# Variants of a nanobody against ClpS

The starting design is a nanobody that lies along a strand of the bacterial Clp protease adapter protein ClpS, with its CDR2 and CDR3 reaching a neighboring helix.

ClpS sequence: MCAGKKSGRSGWDLARELTGNQSGVSEKSRTRTQQPPLFRVLMHNDDYTTMEFVVEVLQKVFHKSATEANRIMLHIHHQGTGVCGTFPFEIAETRVAQVHRLARQSGFPLRCSLEEA

Starting nanobody: DVQLVESGGGLVQPGGSLRLSCAASGFTASLLAMGWFRQAPGKEREFIGAIRWINGITYYAVSEKGRFTISRDNSKNTLYLQMNSLRPEDTAVYYCAAATSRDPPPVSESNFDYWGQGTLVTVSS

Structure prediction before any mutation:
Amino acid sequence: MCAGKKSGRSGWDLARELTGNQSGVSEKSRTRTQQPPLFRVLMHNDDYTTMEFVVEVLQKVFHKSATEANRIMLHIHHQGTGVCGTFPFEIAETRVAQVHRLARQSGFPLRCSLEEA
Amino acid sequence: DVQLVESGGGLVQPGGSLRLSCAASGFTASLLAMGWFRQAPGKEREFIGAIRWINGITYYAVSEKGRFTISRDNSKNTLYLQMNSLRPEDTAVYYCAAATSRDPPPVSESNFDYWGQGTLVTVSS
């Protein structure tokens, strides 16, 4: 409670704190439910995952054409990170989980993360 | 019950880096996610990012794009926040939080049941 240092009194201080903490923060966080937030899936470069595997994942999991998968792979290699797609939260999380599963099965440390779009 | 203890805060110059740590203990139920929030003087608390504990997937607020990285060490039950290219505007109390009862997405304070005491980060020359 940011303003809770006032006095050592009773329910008035609690009521004041509750009123003062009643802010737009939680409202702003919840108003986005009218249009559920989308998430970008980011893929991160590492020194061990092969370029061929990255292309395969982009095609299989994110349904990129061979041309687009190669473009994104090179971008990730040169810039350190690249966008694989944008989806609602549950779909985005599922796609990241698929990438991680495929990578670990092949012995690669490839990682993705999510970013609110 | 879960206890969360932040450390690593302090004074740092603009352009500098800090790594915050959050030690979690007291797990008895499923830990669903852990995350970082911050509250600057006179501002409302804002979400930085989180990690879903079961699968390690990380989520970030758009406003922290690229400068902050969340990671964890399961063997030490520790969450990290690596902060780079720090600016005076990053001055805030940084809080670690844990979700044990609500499913993701973890972008709202209301999804987090447990909170640390906070660690102060001051970015100033």

Numbering is sequential along each chain. Nanobody Thr58 and Tyr60 form backbone hydrogen bonds with target Leu114, while Ile57 and Tyr59 rest against it. Nanobody Arg52 pairs with target Glu93, and CDR3 prolines meet target Phe89. All structures and binding effects here are computed, so experiments might show something different.

## Ile57Glu

In CDR2, Ile57 nestles against target Val96, Ala97 and Leu114. What does glutamate do here?

It is predicted to destabilize the complex greatly, so the starting design stays. No reliable pose emerges, probably because burying a charge among nonpolar residues is costly.

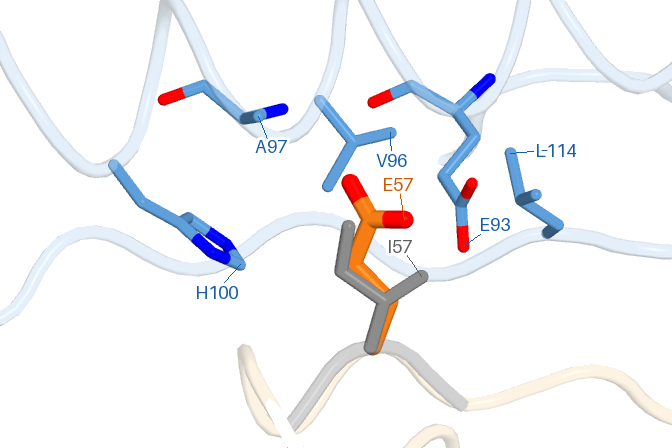
Ile57Glu on the earlier pose near target Val96, Ala97 and Leu114, with the old side chain gray, the new orange and target residues blue. Each close-up shows one of several predicted models, with close polar atoms joined by dashes; the discussion ignores those that don't recur across predictions.

## Asn55Ser and Thr58Leu

In CDR2, Asn55 grazes target Glu93, and Thr58 bonds to the target backbone. How do serine and leucine, respectively, fare?

Together they are predicted to stabilize the complex greatly, and both are kept. In a different pose, Ser55 has no lasting contact and Leu58 retains the bond to target Leu114. Neither change can be credited alone.

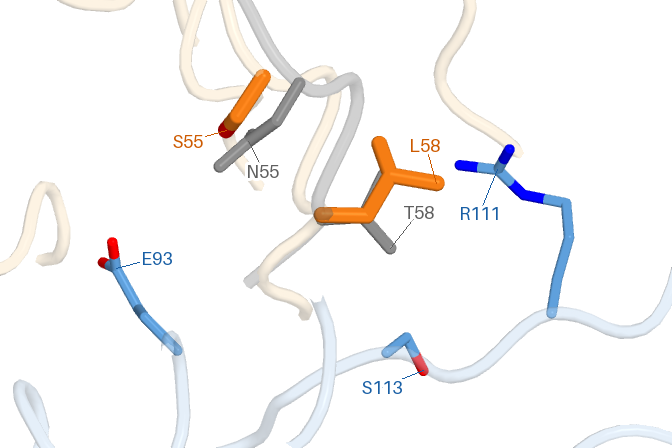
Asn55Ser and Thr58Leu with target Glu93, Arg111 and Ser113.

## Ile57Leu and Tyr59His

Ile57 now touches target Glu93, Val96 and Leu114. Its CDR2 neighbor Tyr59 meets target Phe39 and Leu114 and hydrogen-bonds to Glu93. What if they become leucine and histidine?

This mutant is predicted to destabilize the complex severely relative to the best design so far. It cannot be placed with confidence; altered shape, added polarity or both may spoil the fit.

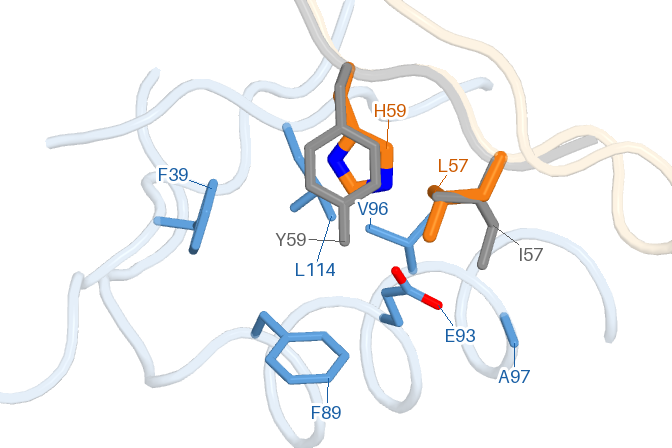
Ile57Leu and Tyr59His on the earlier pose, with target Phe39, Glu93, Val96 and Leu114.

## Pro105Tyr

Pro105 in CDR3 leans on target Phe39 and Phe89. What follows from substituting tyrosine?

Strong destabilization is predicted. The nanobody sits differently, and Tyr105 reaches only target Phe89. Proline's compact, rigid ring may fit this aromatic patch better.

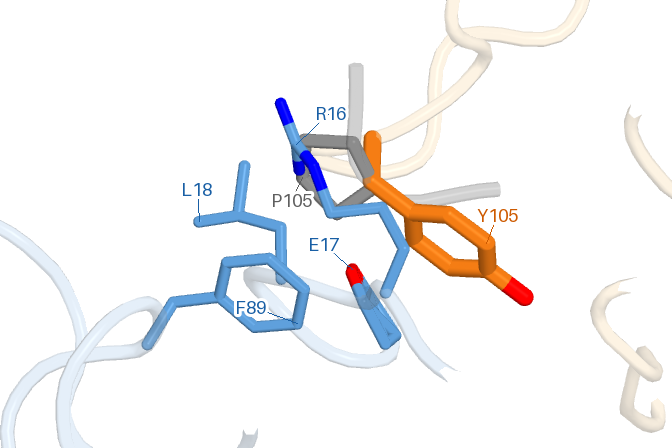
Pro105Tyr in the new pose, with target Arg16, Glu17, Leu18 and Phe89.

## Tyr59Leu

Tyr59 spans target Phe39, Glu93 and Leu114. How does leucine compare?

Predicted stability is about the same, and tyrosine stays. In a different pose, Leu59 touches target Phe39, Leu114 and Glu115, packing that may offset the lost hydrogen bond.

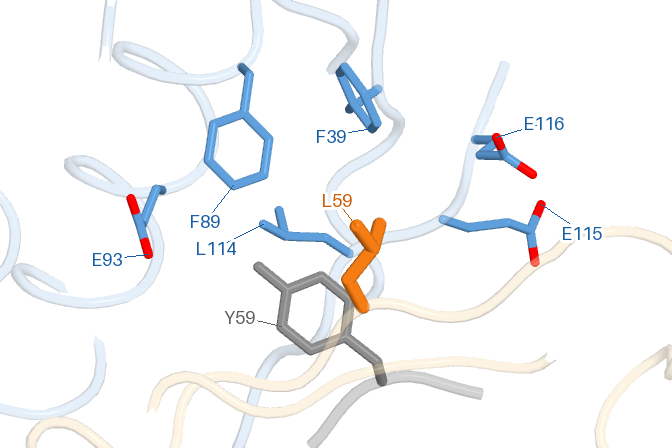
Tyr59Leu with target Phe39, Glu93, Leu114 and Glu115.

## Leu32Asn

Leu32 in CDR1 has no consistent target contact. What happens with asparagine?

The change is predicted to stabilize the complex and is carried forward. The pose shifts, but Asn32 also lacks a steady partner, so contacts do not explain the gain.

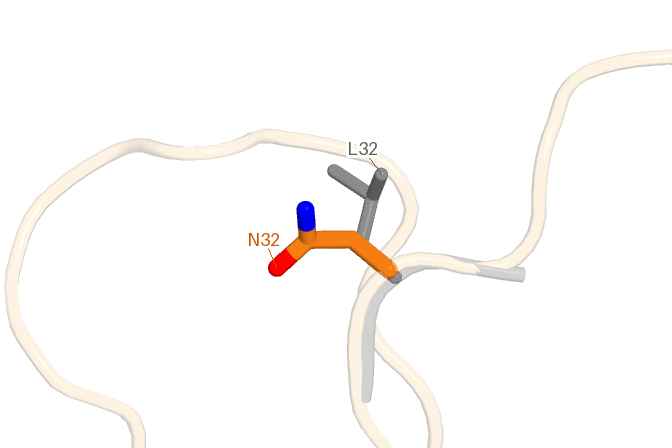
Leu32Asn, with no target residue close enough to draw.

## Leu58Lys

Leu58 in CDR2 pairs with target Leu114 through the backbone. What is the effect of lysine?

Lysine is predicted to destabilize the complex, although the bond survives a shift in pose. Its positive charge may be unwelcome near target Arg111.

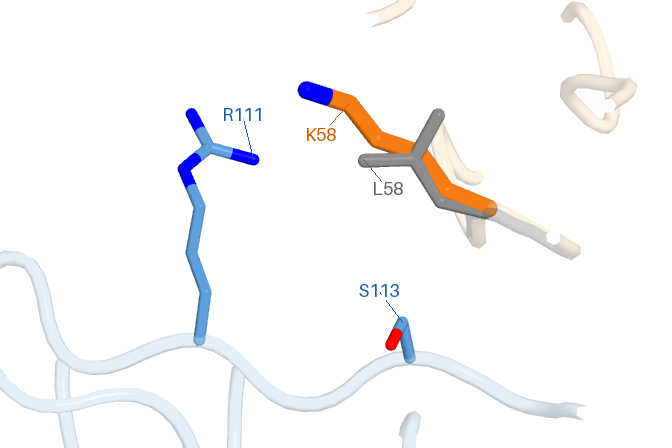
Leu58Lys in the new pose, with target Arg111 and Ser113.

## Pro105Phe

Pro105 contacts target Phe39 and Phe89. What if it too becomes phenylalanine?

The mutant is predicted to destabilize the complex sharply. Phe105 keeps only target Phe89, which nanobody Tyr59 and Pro106 now also touch. Ile57 loses its packing against target Leu114, and Tyr59 against target Phe39 and Glu93, suggesting that the bulky ring displaces CDR2.

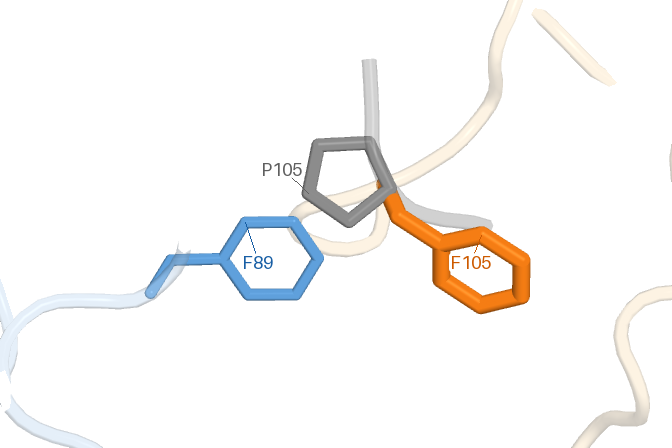
Pro105Phe in the new pose, with target Phe89.

## Tyr59Asn

Tyr59 both packs against the target and hydrogen-bonds to its Glu93. How does the smaller, polar asparagine do?

A large destabilization is predicted. Asn59 touches target Phe89 and Leu114 but neither Phe39 nor Glu93, and nanobody Pro105 also loses target Phe39. Despite new contacts elsewhere, asparagine seems unable to replace the nonpolar bulk of tyrosine or leucine.

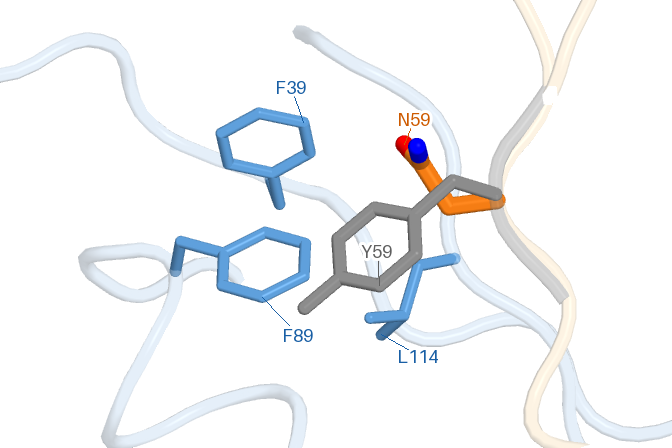
Tyr59Asn in the new pose, with target Phe39, Phe89 and Leu114.

## Ser108Glu

Ser108 in CDR3 has no regular partner on the target. What does glutamate bring?

Modelled stability is essentially unchanged, so serine remains. Glu108 approaches the similarly charged target Glu116, but water may screen the repulsion.

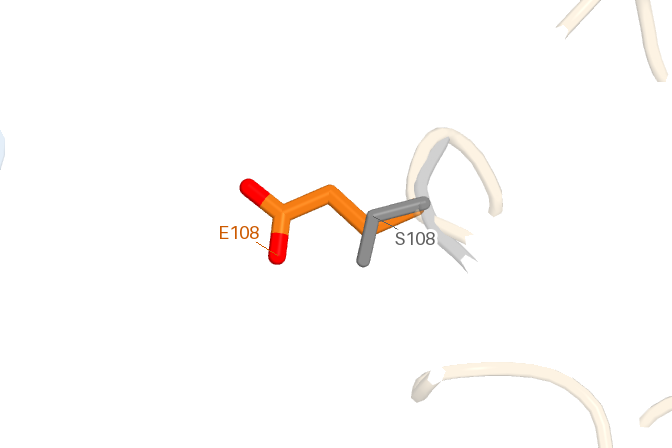
Ser108Glu in the new pose, with no target residue close enough to draw.

## Ile57Lys and Tyr59Leu

Ile57 and Tyr59 together cover target Phe39, Glu93, Val96 and Leu114. What results from lysine at 57 and leucine at 59?

The pair is predicted to destabilize the complex greatly, leaving no dependable pose. Since Tyr59Leu alone was tolerated earlier, a charge in isoleucine's nonpolar site is the likelier cause.

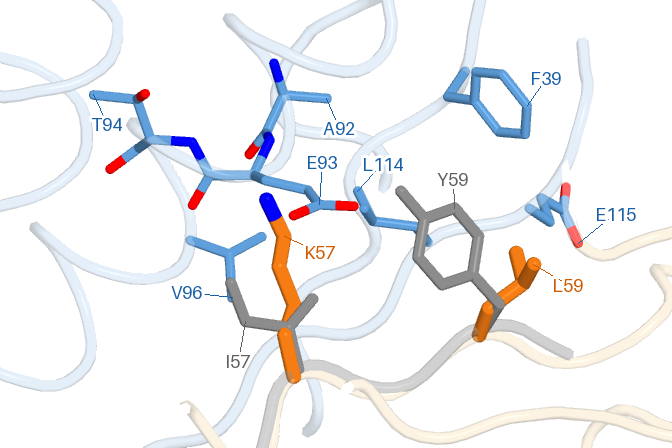
Ile57Lys and Tyr59Leu on the earlier pose, with target Phe39, Glu93, Val96 and Leu114.

## Arg52Ile

Arg52 in CDR2 lies against target Glu93 and forms a salt bridge with it. What if isoleucine takes its place?

This change is predicted to destabilize the complex heavily. Ile52 meets target Phe89 in a different pose, suggesting that the salt bridge helps orient the nanobody.

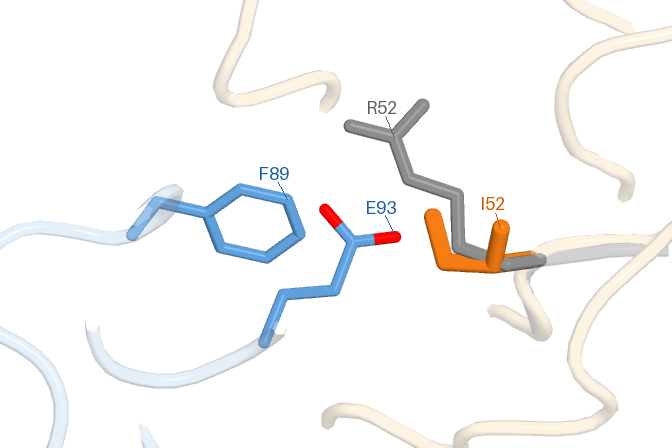
Arg52Ile in the new pose, with target Phe89 and Glu93.

## Pro104Lys

Pro104 in CDR3 only brushes target Phe89. How does lysine fare?

It is predicted to stabilize the complex and joins the best design so far. The pose shifts, yet Lys104 touches target Phe89 just as lightly, leaving the gain unexplained by contacts.

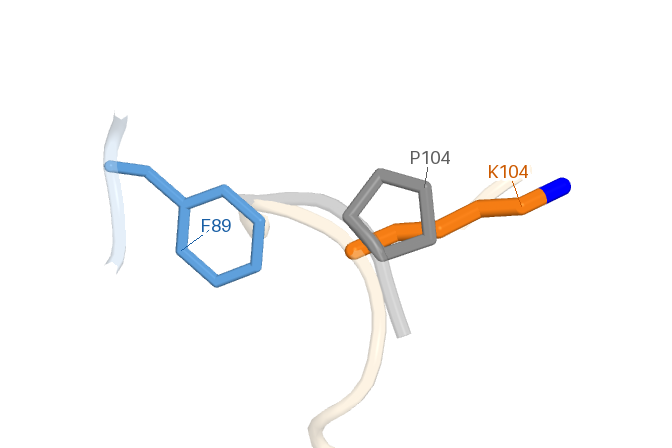
Pro104Lys in the new pose, with target Phe89.

## Lys104Gln and Asn111Thr

In the nanobody's CDR3, Lys104 skims target Phe89 and Asn111 has no persistent contact. What do glutamine and threonine, respectively, do?

Predicted stability stays about level, and neither is adopted. Contacts at both positions are as before, hinting that position 104 does not need a positive charge.

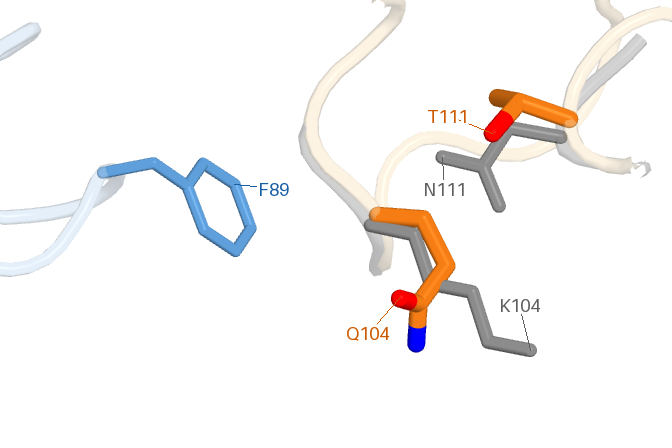
Lys104Gln and Asn111Thr with target Phe89.

## Tyr59Leu alongside Asn32 and Lys104

Tyr59 still touches target Phe39 and Leu114 and bonds to Glu93. How does leucine compare now that the nanobody carries Asn32 and Lys104?

Here it is predicted to destabilize the complex. Leu59 again meets target Phe39, Leu114 and Glu115 in a different pose. The cost of losing tyrosine apparently depends on the rest of the nanobody.

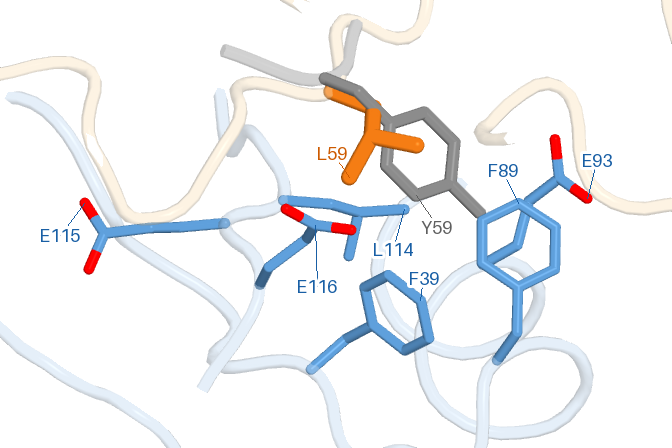
Tyr59Leu in this background, with target Phe39, Glu93, Leu114 and Glu115.

## Arg52Tyr and Arg102Phe

Arg52 bridges to target Glu93, while Arg102 in CDR3 hardly reaches target Phe89. What happens when they become tyrosine and phenylalanine?

Severe destabilization is predicted, with no trustworthy pose. Losing the salt bridge is a plausible cause, as with Arg52Ile, though Arg102Phe may contribute.

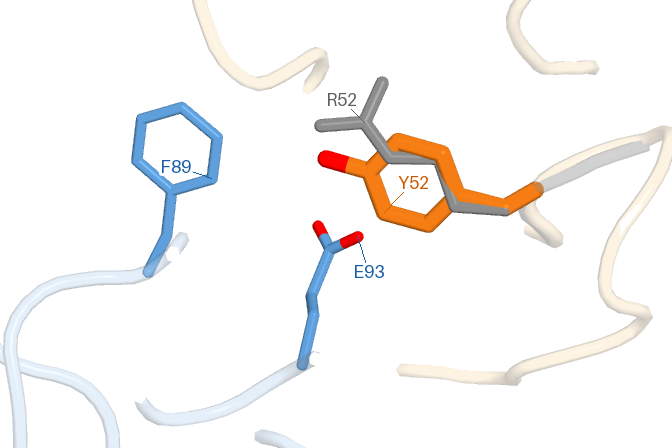
Arg52Tyr on the earlier pose, with target Phe89 and Glu93.

## Asp103Leu

Asp103 in CDR3 makes glancing contact with target Phe89. What does leucine do there?

It is predicted to destabilize the complex greatly. The pose differs, but Leu103 makes the same faint contact, which cannot explain the loss. Aspartate may help shape the loop.

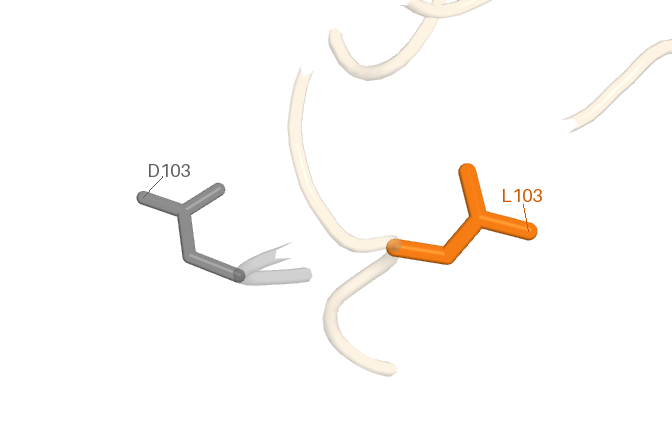
Asp103Leu in the new pose, with no target residue close enough to draw.

## The resulting design

The best design overall carries Leu32Asn, Asn55Ser, Thr58Leu and Pro104Lys. Its interface is confidently modelled, and its complex is predicted to be far more stable than the starting one.

Final nanobody: DVQLVESGGGLVQPGGSLRLSCAASGFTASLNAMGWFRQAPGKEREFIGAIRWISGILYYAVSEKGRFTISRDNSKNTLYLQMNSLRPEDTAVYYCAAATSRDKPPVSESNFDYWGQGTLVTVSS

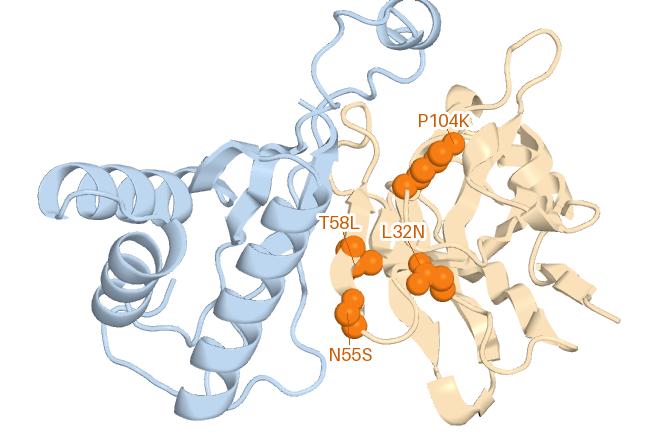
The final complex, with ClpS pale blue, the nanobody pale orange and side chains that differ from the start as orange spheres.

## What ClpS wants from a binder

The predictions favor an interface centered on CDR2: arginine at 52 to pair with target Glu93, nonpolar isoleucine at 57 against target Val96 and Leu114, and tyrosine at 59 to cover target Phe39 and Leu114 while bonding to Glu93. Nanobody Leu58 and framework Tyr60 hold the target strand through their backbones, and Val62 rests on target Glu115.

In CDR3, they favor compact proline at 105 against target Phe39 and Phe89, with nanobody Val107 alongside. At the margins, they prefer aspartate at nanobody position 103 and polar residues at 32 and 104, for reasons the contacts do not reveal.

They disfavor charge at nanobody position 57, lysine at 58, a small polar residue at 59, aromatic rings at 105 and loss of the Arg52 salt bridge.